# Mutating a minibinder against a LysR family regulator

The target is a LysR family transcriptional regulator from Actinomycetes, or possibly one domain of it.

Target sequence: MEIRSLQYAVTLAEELHFGRAARRHHIATPPFGRHIRRLERELGRTLFQRSSRRVTLTPEGERFVDRARAILADINELAASLRADGGMPYAREPHRHSGPPRPCSCWGARRRST

Starting binder, our first template: GQEELDNLIDMLEDIISSLDEKEFRDGGEENPRITAIKARAFAAIARGRSQVAAAGRLTRRTRRFLIRARRSIARSARRVLQ

This is the structural model for those sequences.
Amino acid sequence: MEIRSLQYAVTLAEELHFGRAARRHHIATPPFGRHIRRLERELGRTLFQRSSRRVTLTPEGERFVDRARAILADINELAASLRADGGMPYAREPHRHSGPPRPCSCWGARRRST
Amino acid sequence: GQEELDNLIDMLEDIISSLDEKEFRDGGEENPRITAIKARAFAAIARGRSQVAAAGRLTRRTRRFLIRARRSIARSARRVLQ
Repeated sequence: MEIRSLQYAVTLAEELHFGRAARRHHIATPPFGRHIRRLERELGRTLFQRSSRRVTLTPEGERFVDRARAILADINELAASLRADGGMPYAREPHRHSGPPRPCSCWGARRRST
Repeated sequence: GQEELDNLIDMLEDIISSLDEKEFRDGGEENPRITAIKARAFAAIARGRSQVAAAGRLTRRTRRFLIRARRSIARSARRVLQ
């Protein structure tokens, strides 16, 4: 079971339409549908009820999608927390502007700015 | 068994997905011809699954039914997809 399978299931739950869900992921509808069917076979559960006219969630599908949303949110939060901590510039050098810095007067004498 | 049944059903569902894509690309309005072909495909899947459940296995009769249904439904779908 891949993270992509979680993403596809969540998107399909929002769209309730295979064509629109596949478009959101920039793939054709047949491979999107195959991903969903593969996921359902792996789980041994039907997540989506299909008919010629509509798509709906099963009770199992609702539970799966709720948990999948939480998992995806945790993944995004993990990545965001690392970017926020690691993205702060070293405060000793004040240069943060466009253009290449000049090394001459920037050496040793540069002050921090607020 | 189960793997072969899954493969036969996937073939029918691939046709359904191709029809969904055509309908979406054509503006997304319901196309009664597409709806009718999809209904035939879903009915064939349901009948095949019911027969397997009743027999406890994929019988030669059910396999032949699904193969023939897929061929007939694919022919109808080709006329709409072209």

Every structure and binding outcome here comes from computation rather than measurement.

## Step 1: D10L and K38G

Binder Asp10 forms salt bridges with target Arg37 and Arg41, while binder Lys38 hydrogen-bonds to the backbone of target Ser52. Would you call D10L with K38G affinity-enhancing, affinity-reducing or neutral?

Affinity-reducing, by prediction. No reliable binding pose emerges. Both mutations remove polar interactions, so either could be responsible.

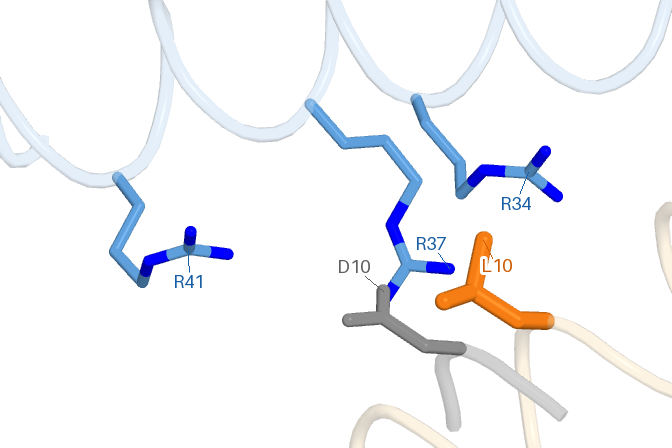
D10L is shown with the old side chain gray, the new one orange, and target Arg34, Arg37 and Arg41 blue. Throughout, dashed lines are the polar contacts of just the one model drawn; some don't hold up in repeat predictions, and the text doesn't count them.

## Step 2: K38L and F42M

Binder Lys38 rests on target Ser52, and binder Phe42 lies across target Arg50, Ser51 and Ser52. Does K38L with F42M improve on the template?

No, it is predicted to be a large step backward. The binder cannot be placed with confidence, perhaps because it gives up both a hydrogen-bonding amine and a flat ring.

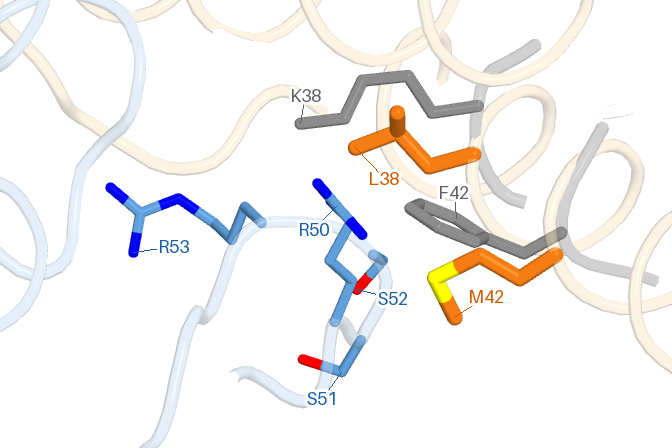
K38L and F42M appear beside target Arg50, Ser51, Ser52 and Arg53.

## Step 3: D10Y

If you try D10Y alone, replacing the acid that pairs with target Arg37 and Arg41, what do you anticipate?

A steep decline in predicted binding, with no dependable pose. Tyrosine is bulky and uncharged, and these arginines probably need a negative partner.

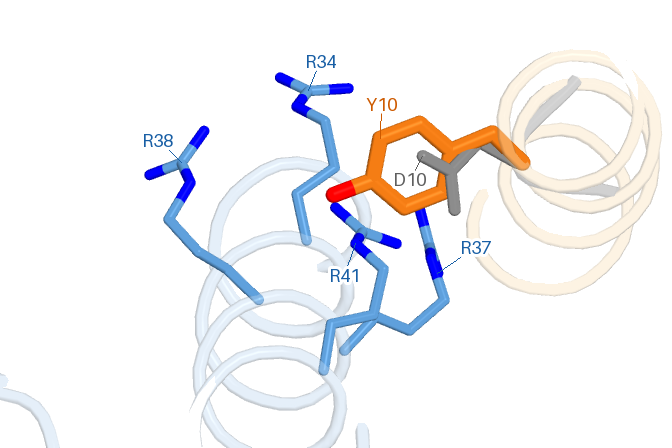
D10Y is laid onto the template's pose near target Arg34, Arg37, Arg38 and Arg41.

## Step 4: F42N

F42N removes the ring covering target Arg50 through Ser52. How would you classify its effect on affinity?

It reduces predicted affinity and leaves the docking uncertain. A small polar amide probably cannot supply phenylalanine's broad packing surface.

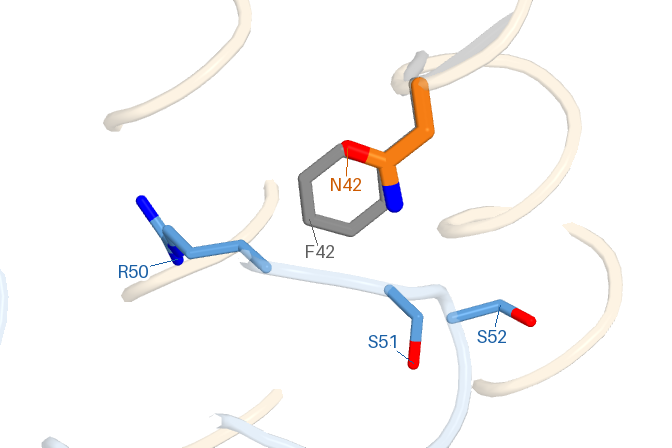
F42N is shown with target Arg50, Ser51 and Ser52.

## Step 5: D6E and S17G

In the binder's first helix, Asp6 touches target Arg41, and Ser17 meets target Thr29 and Pro30. Is D6E with S17G an improvement?

No, modelled binding falls sharply, and no trustworthy pose remains. Glycine may loosen the helix, or the longer glutamate may fit poorly; this pair cannot tell us which.

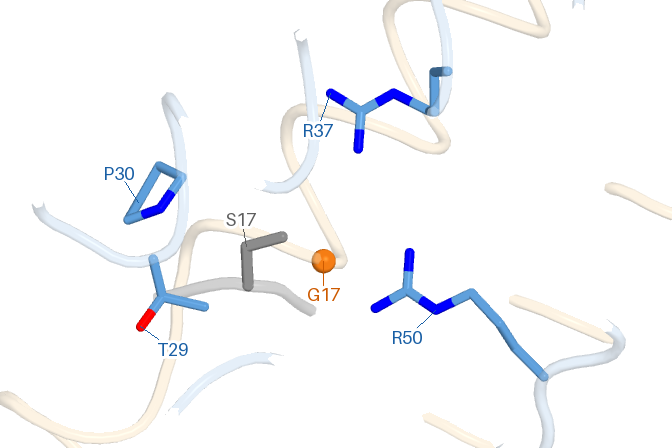
S17G is overlaid on the template's pose beside target Thr29, Pro30, Arg37 and Arg50.

## Step 6: S17D

What would you expect from S17D, which puts an acid in place of the serine touching target Thr29 and Pro30?

A large predicted improvement. Binder Asp17 keeps both contacts and adds salt bridges to target Arg37 and Arg50. Its carboxylate likely exploits positive charge that serine could not pair with. This variant becomes the template.

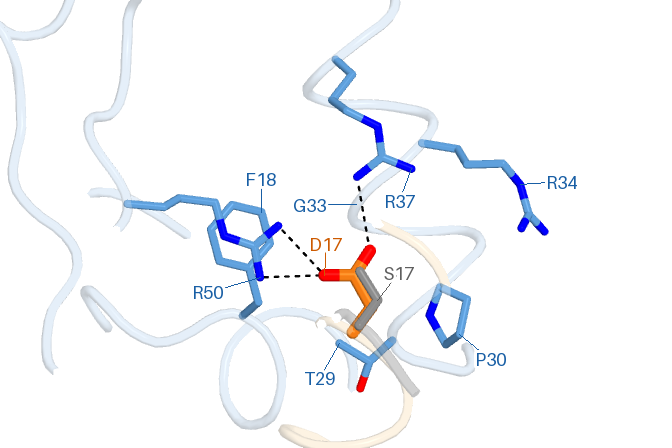
S17D is shown among target residues including Thr29, Pro30, Arg37 and Arg50.

## Step 7: D6N and E21L

Binder Asp6 now makes a salt bridge and a backbone hydrogen bond with target Arg41. Binder Glu21 touches target Ala28 and Thr29, hydrogen-bonding to the latter's backbone. Is D6N with E21L enhancing, reducing or neutral?

Strongly affinity-reducing, the prediction says. No convincing pose is found. Losing two acids plausibly hurts against this basic surface, though their shares are unknown.

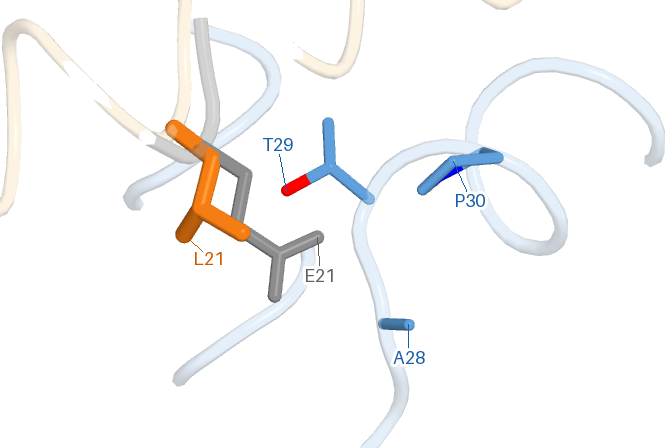
E21L appears beside target Ala28, Thr29 and Pro30.

## Step 8: T35D

Thr35, in the binder's second helix, only grazes target Ser52 and Arg53. Does T35D beat the template?

No, it is a computed step backward. Binder Asp35 gains a salt bridge to target Arg53, so the contacts do not explain the loss.

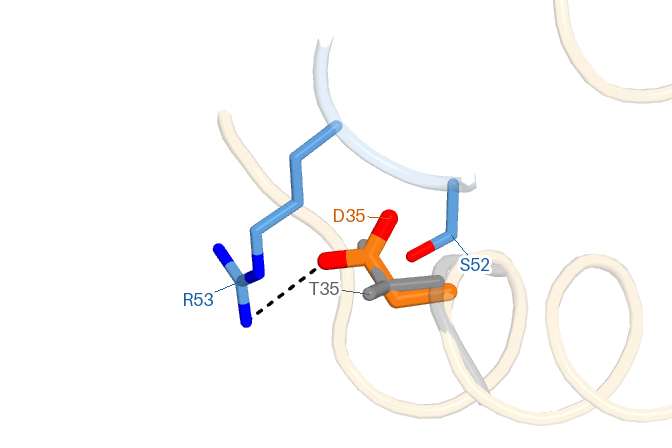
T35D is shown with target Ser52 and Arg53.

## Step 9: F24D and I67L

Binder Phe24 lies against target His17, Arg20 and Arg23, while Ile67, in the binder's third helix, makes no lasting contact. What do you anticipate from F24D with I67L?

An improvement in predicted binding, and both mutations enter the template. Binder Asp24 touches target Gly19 and Arg20 and pairs with Arg23, while binder Asp14 gains contact with target Pro30. Binder Leu67 stays off the interface, but neither mutation is tested alone, so the credit remains open.

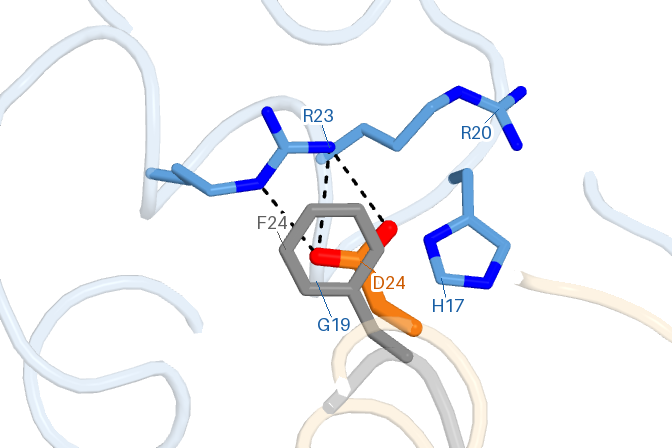
F24D appears with target His17, Gly19, Arg20 and Arg23.

## Step 10: T35D

In this template, binder Thr35 rests against target Ser52. How would you classify T35D here?

Affinity-reducing, as computed. Binder Asp35 only brushes target Ser52, and binder Asp14 loses target Pro30. Looser packing may contribute.

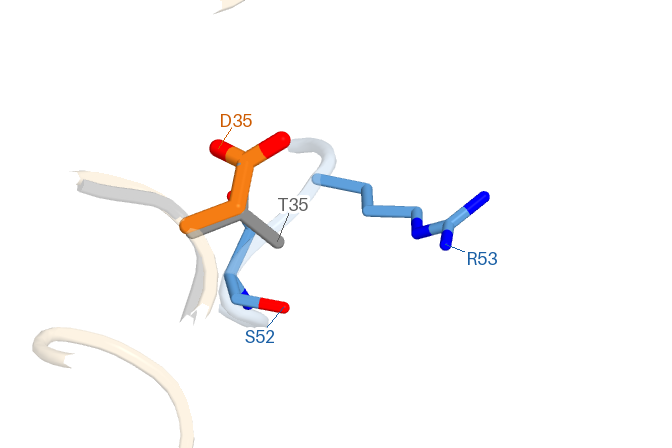
T35D is drawn near target Ser52 and Arg53.

## Step 11: D20N and K38R

Binder Asp20 forms a salt bridge with target Arg50, and binder Lys38 bonds to the backbone of target Ser52. Is D20N with K38R an improvement?

No, predicted binding drops. Binder Asn20 scarcely reaches target Arg50, and binder Arg38 lies against the like-charged target Arg53. Binder Glu23 and Gly28 gain interactions with that arginine, but binder Asp24 and Thr35 lose packing. Poorer charge matching at either mutated site is a likely cause.

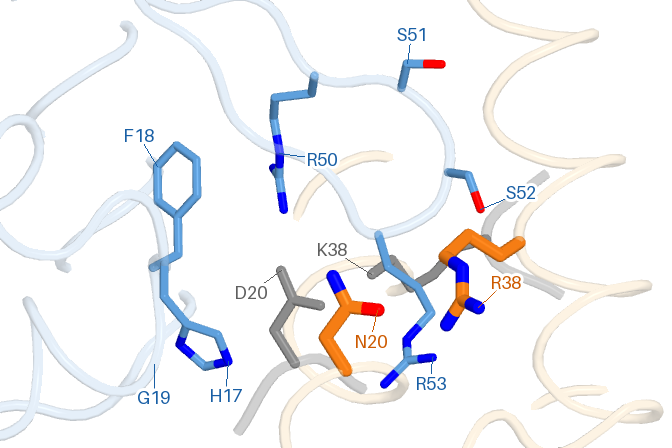
D20N and K38R are shown with target residues including Arg50, Ser52 and Arg53.

## Step 12: L5F

Binder Leu5 has no persistent contact with the target. If you try L5F, what happens?

Modelled binding declines. Binder Phe5 makes no steady contact either, yet binder Asp14 loses target Pro30, and binder Asp24 loses target Gly19 and Arg20. The larger ring may shift how the first helix sits.

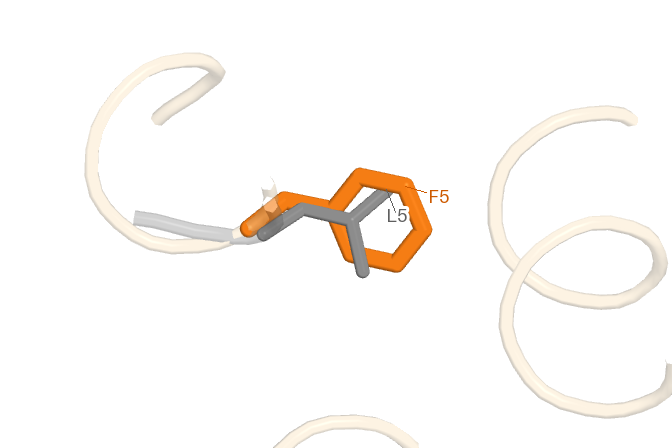
L5F is shown with no target residue close enough to draw.

## Step 13: D24V and T35D

Binder Asp24 touches target Gly19 and Arg20 and pairs with Arg23; binder Thr35 touches target Ser52. Does D24V with T35D enhance affinity, reduce it or leave it alone?

It enhances predicted affinity, and both mutations join the template. Binder Val24 nestles against all three of the aspartate's partners, while binder Asp35 hardly meets target Ser52. Binder Asp20 gains target His17, and binder Asp14 loses target Pro30. Since T35D alone hurts the same template, valine probably supplies the gain, perhaps by fitting against the arginines' nonpolar stems.

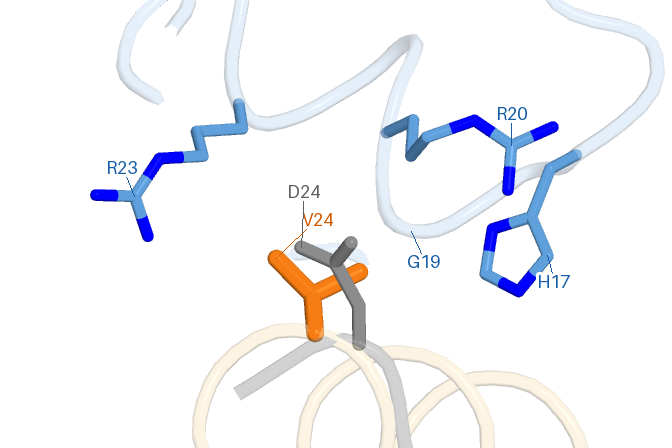
D24V appears beside target His17, Gly19, Arg20 and Arg23.

## Step 14: E13A

Binder Glu13 leans on target Arg37 and forms salt bridges with it and Arg50. Is E13A better than the template?

No, it is predicted to be on par, and the template stays. Binder Ala13 still touches target Arg37, and binder Asp14 regains target Pro30. The bridges may be dispensable because binder Asp17 serves the same arginines.

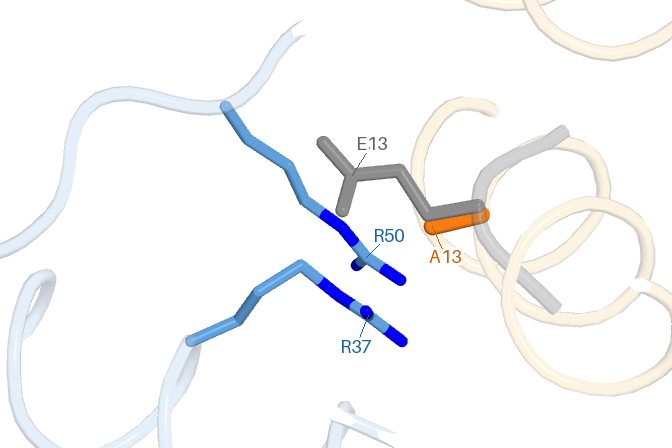
E13A is shown with target Arg37 and Arg50.

## Step 15: E13P and V24S

Binder Glu13 pairs with target Arg37 and Arg50, and binder Val24 sits against target Gly19, Arg20 and Arg23. What would you expect from E13P with V24S?

A severe predicted decline, without a reliable pose. As alanine is tolerated at binder position 13, lost charge alone seems an unlikely cause. Proline may disrupt the helix, and serine may sacrifice packing.

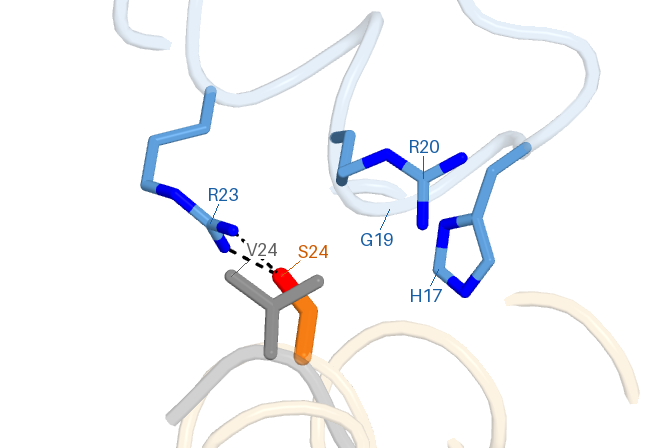
V24S is drawn with target His17, Gly19, Arg20 and Arg23.

## Step 16: E30W and F42K

Glu30, in a binder loop, currently has no stable target contact, while binder Phe42 covers target Arg50 through Ser52. How would you classify E30W with F42K?

Greatly affinity-reducing in the prediction, with the pose unresolved. Lysine would bring positive charge toward target Arg50 in place of a useful ring, though the tryptophan may also contribute.

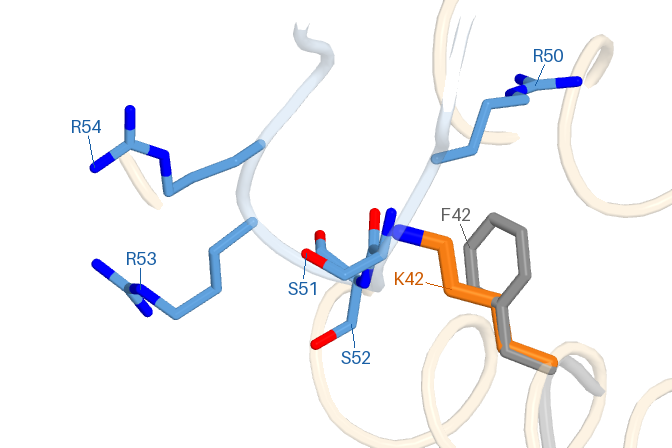
F42K is laid onto the template's pose beside target Arg50 through Arg54.

## Step 17: V24E

Binder Val24 contacts target Gly19, Arg20 and Arg23. Is V24E an improvement?

No, it is a predicted step backward. Binder Glu24 touches both arginines and forms a salt bridge with target Arg23, but leaves Gly19. Binder Glu21 gains a hydrogen bond to target Thr29, while binder Asp20 and Glu23 lose target His17. Compact fit seems to matter more here than charge.

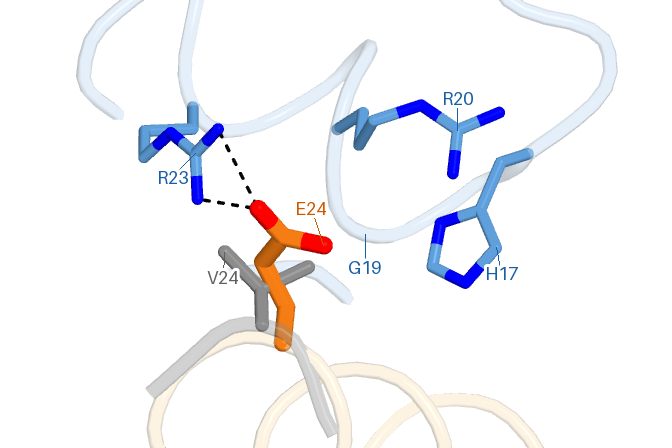
V24E appears with target His17, Gly19, Arg20 and Arg23.

## What this target wants

The best design comes from step 13. It carries S17D, F24V, T35D and I67L relative to the start, and is predicted to bind far better, in a confidently modelled pose.

Final binder: GQEELDNLIDMLEDIIDSLDEKEVRDGGEENPRIDAIKARAFAAIARGRSQVAAAGRLTRRTRRFLLRARRSIARSARRVLQ

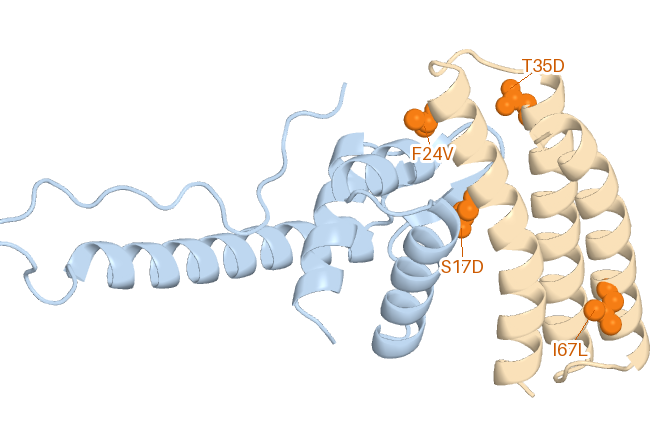
The final complex shows the target pale blue, the binder pale orange, and side chains changed from the start as orange spheres.

The predictions favor an acidic first helix facing target Arg34, Arg37, Arg41 and Arg50. Binder Asp10 and Asp17 have the clearest support. Binder Asp6, Asp20 and Glu21 also make contacts, but are changed only alongside other mutations, and Asp14 is untested. Binder position 13 tolerates alanine.

Around those charges, the predictions favor packing: a compact valine at binder position 24 against target Gly19, Arg20 and Arg23, and phenylalanine at 42 over target Arg50 through Ser52. Binder Lys38, with its hydrogen bond to the target backbone, is probably worth keeping.

They disfavor extra bulk at binder position 5, an uncharged ring at 10 and T35D on its own. Paired mutations also caution against proline or glycine within the contact helices and new positive charge near target Arg50. Finally, an added salt bridge does not guarantee better predicted binding, as binder positions 24 and 35 show.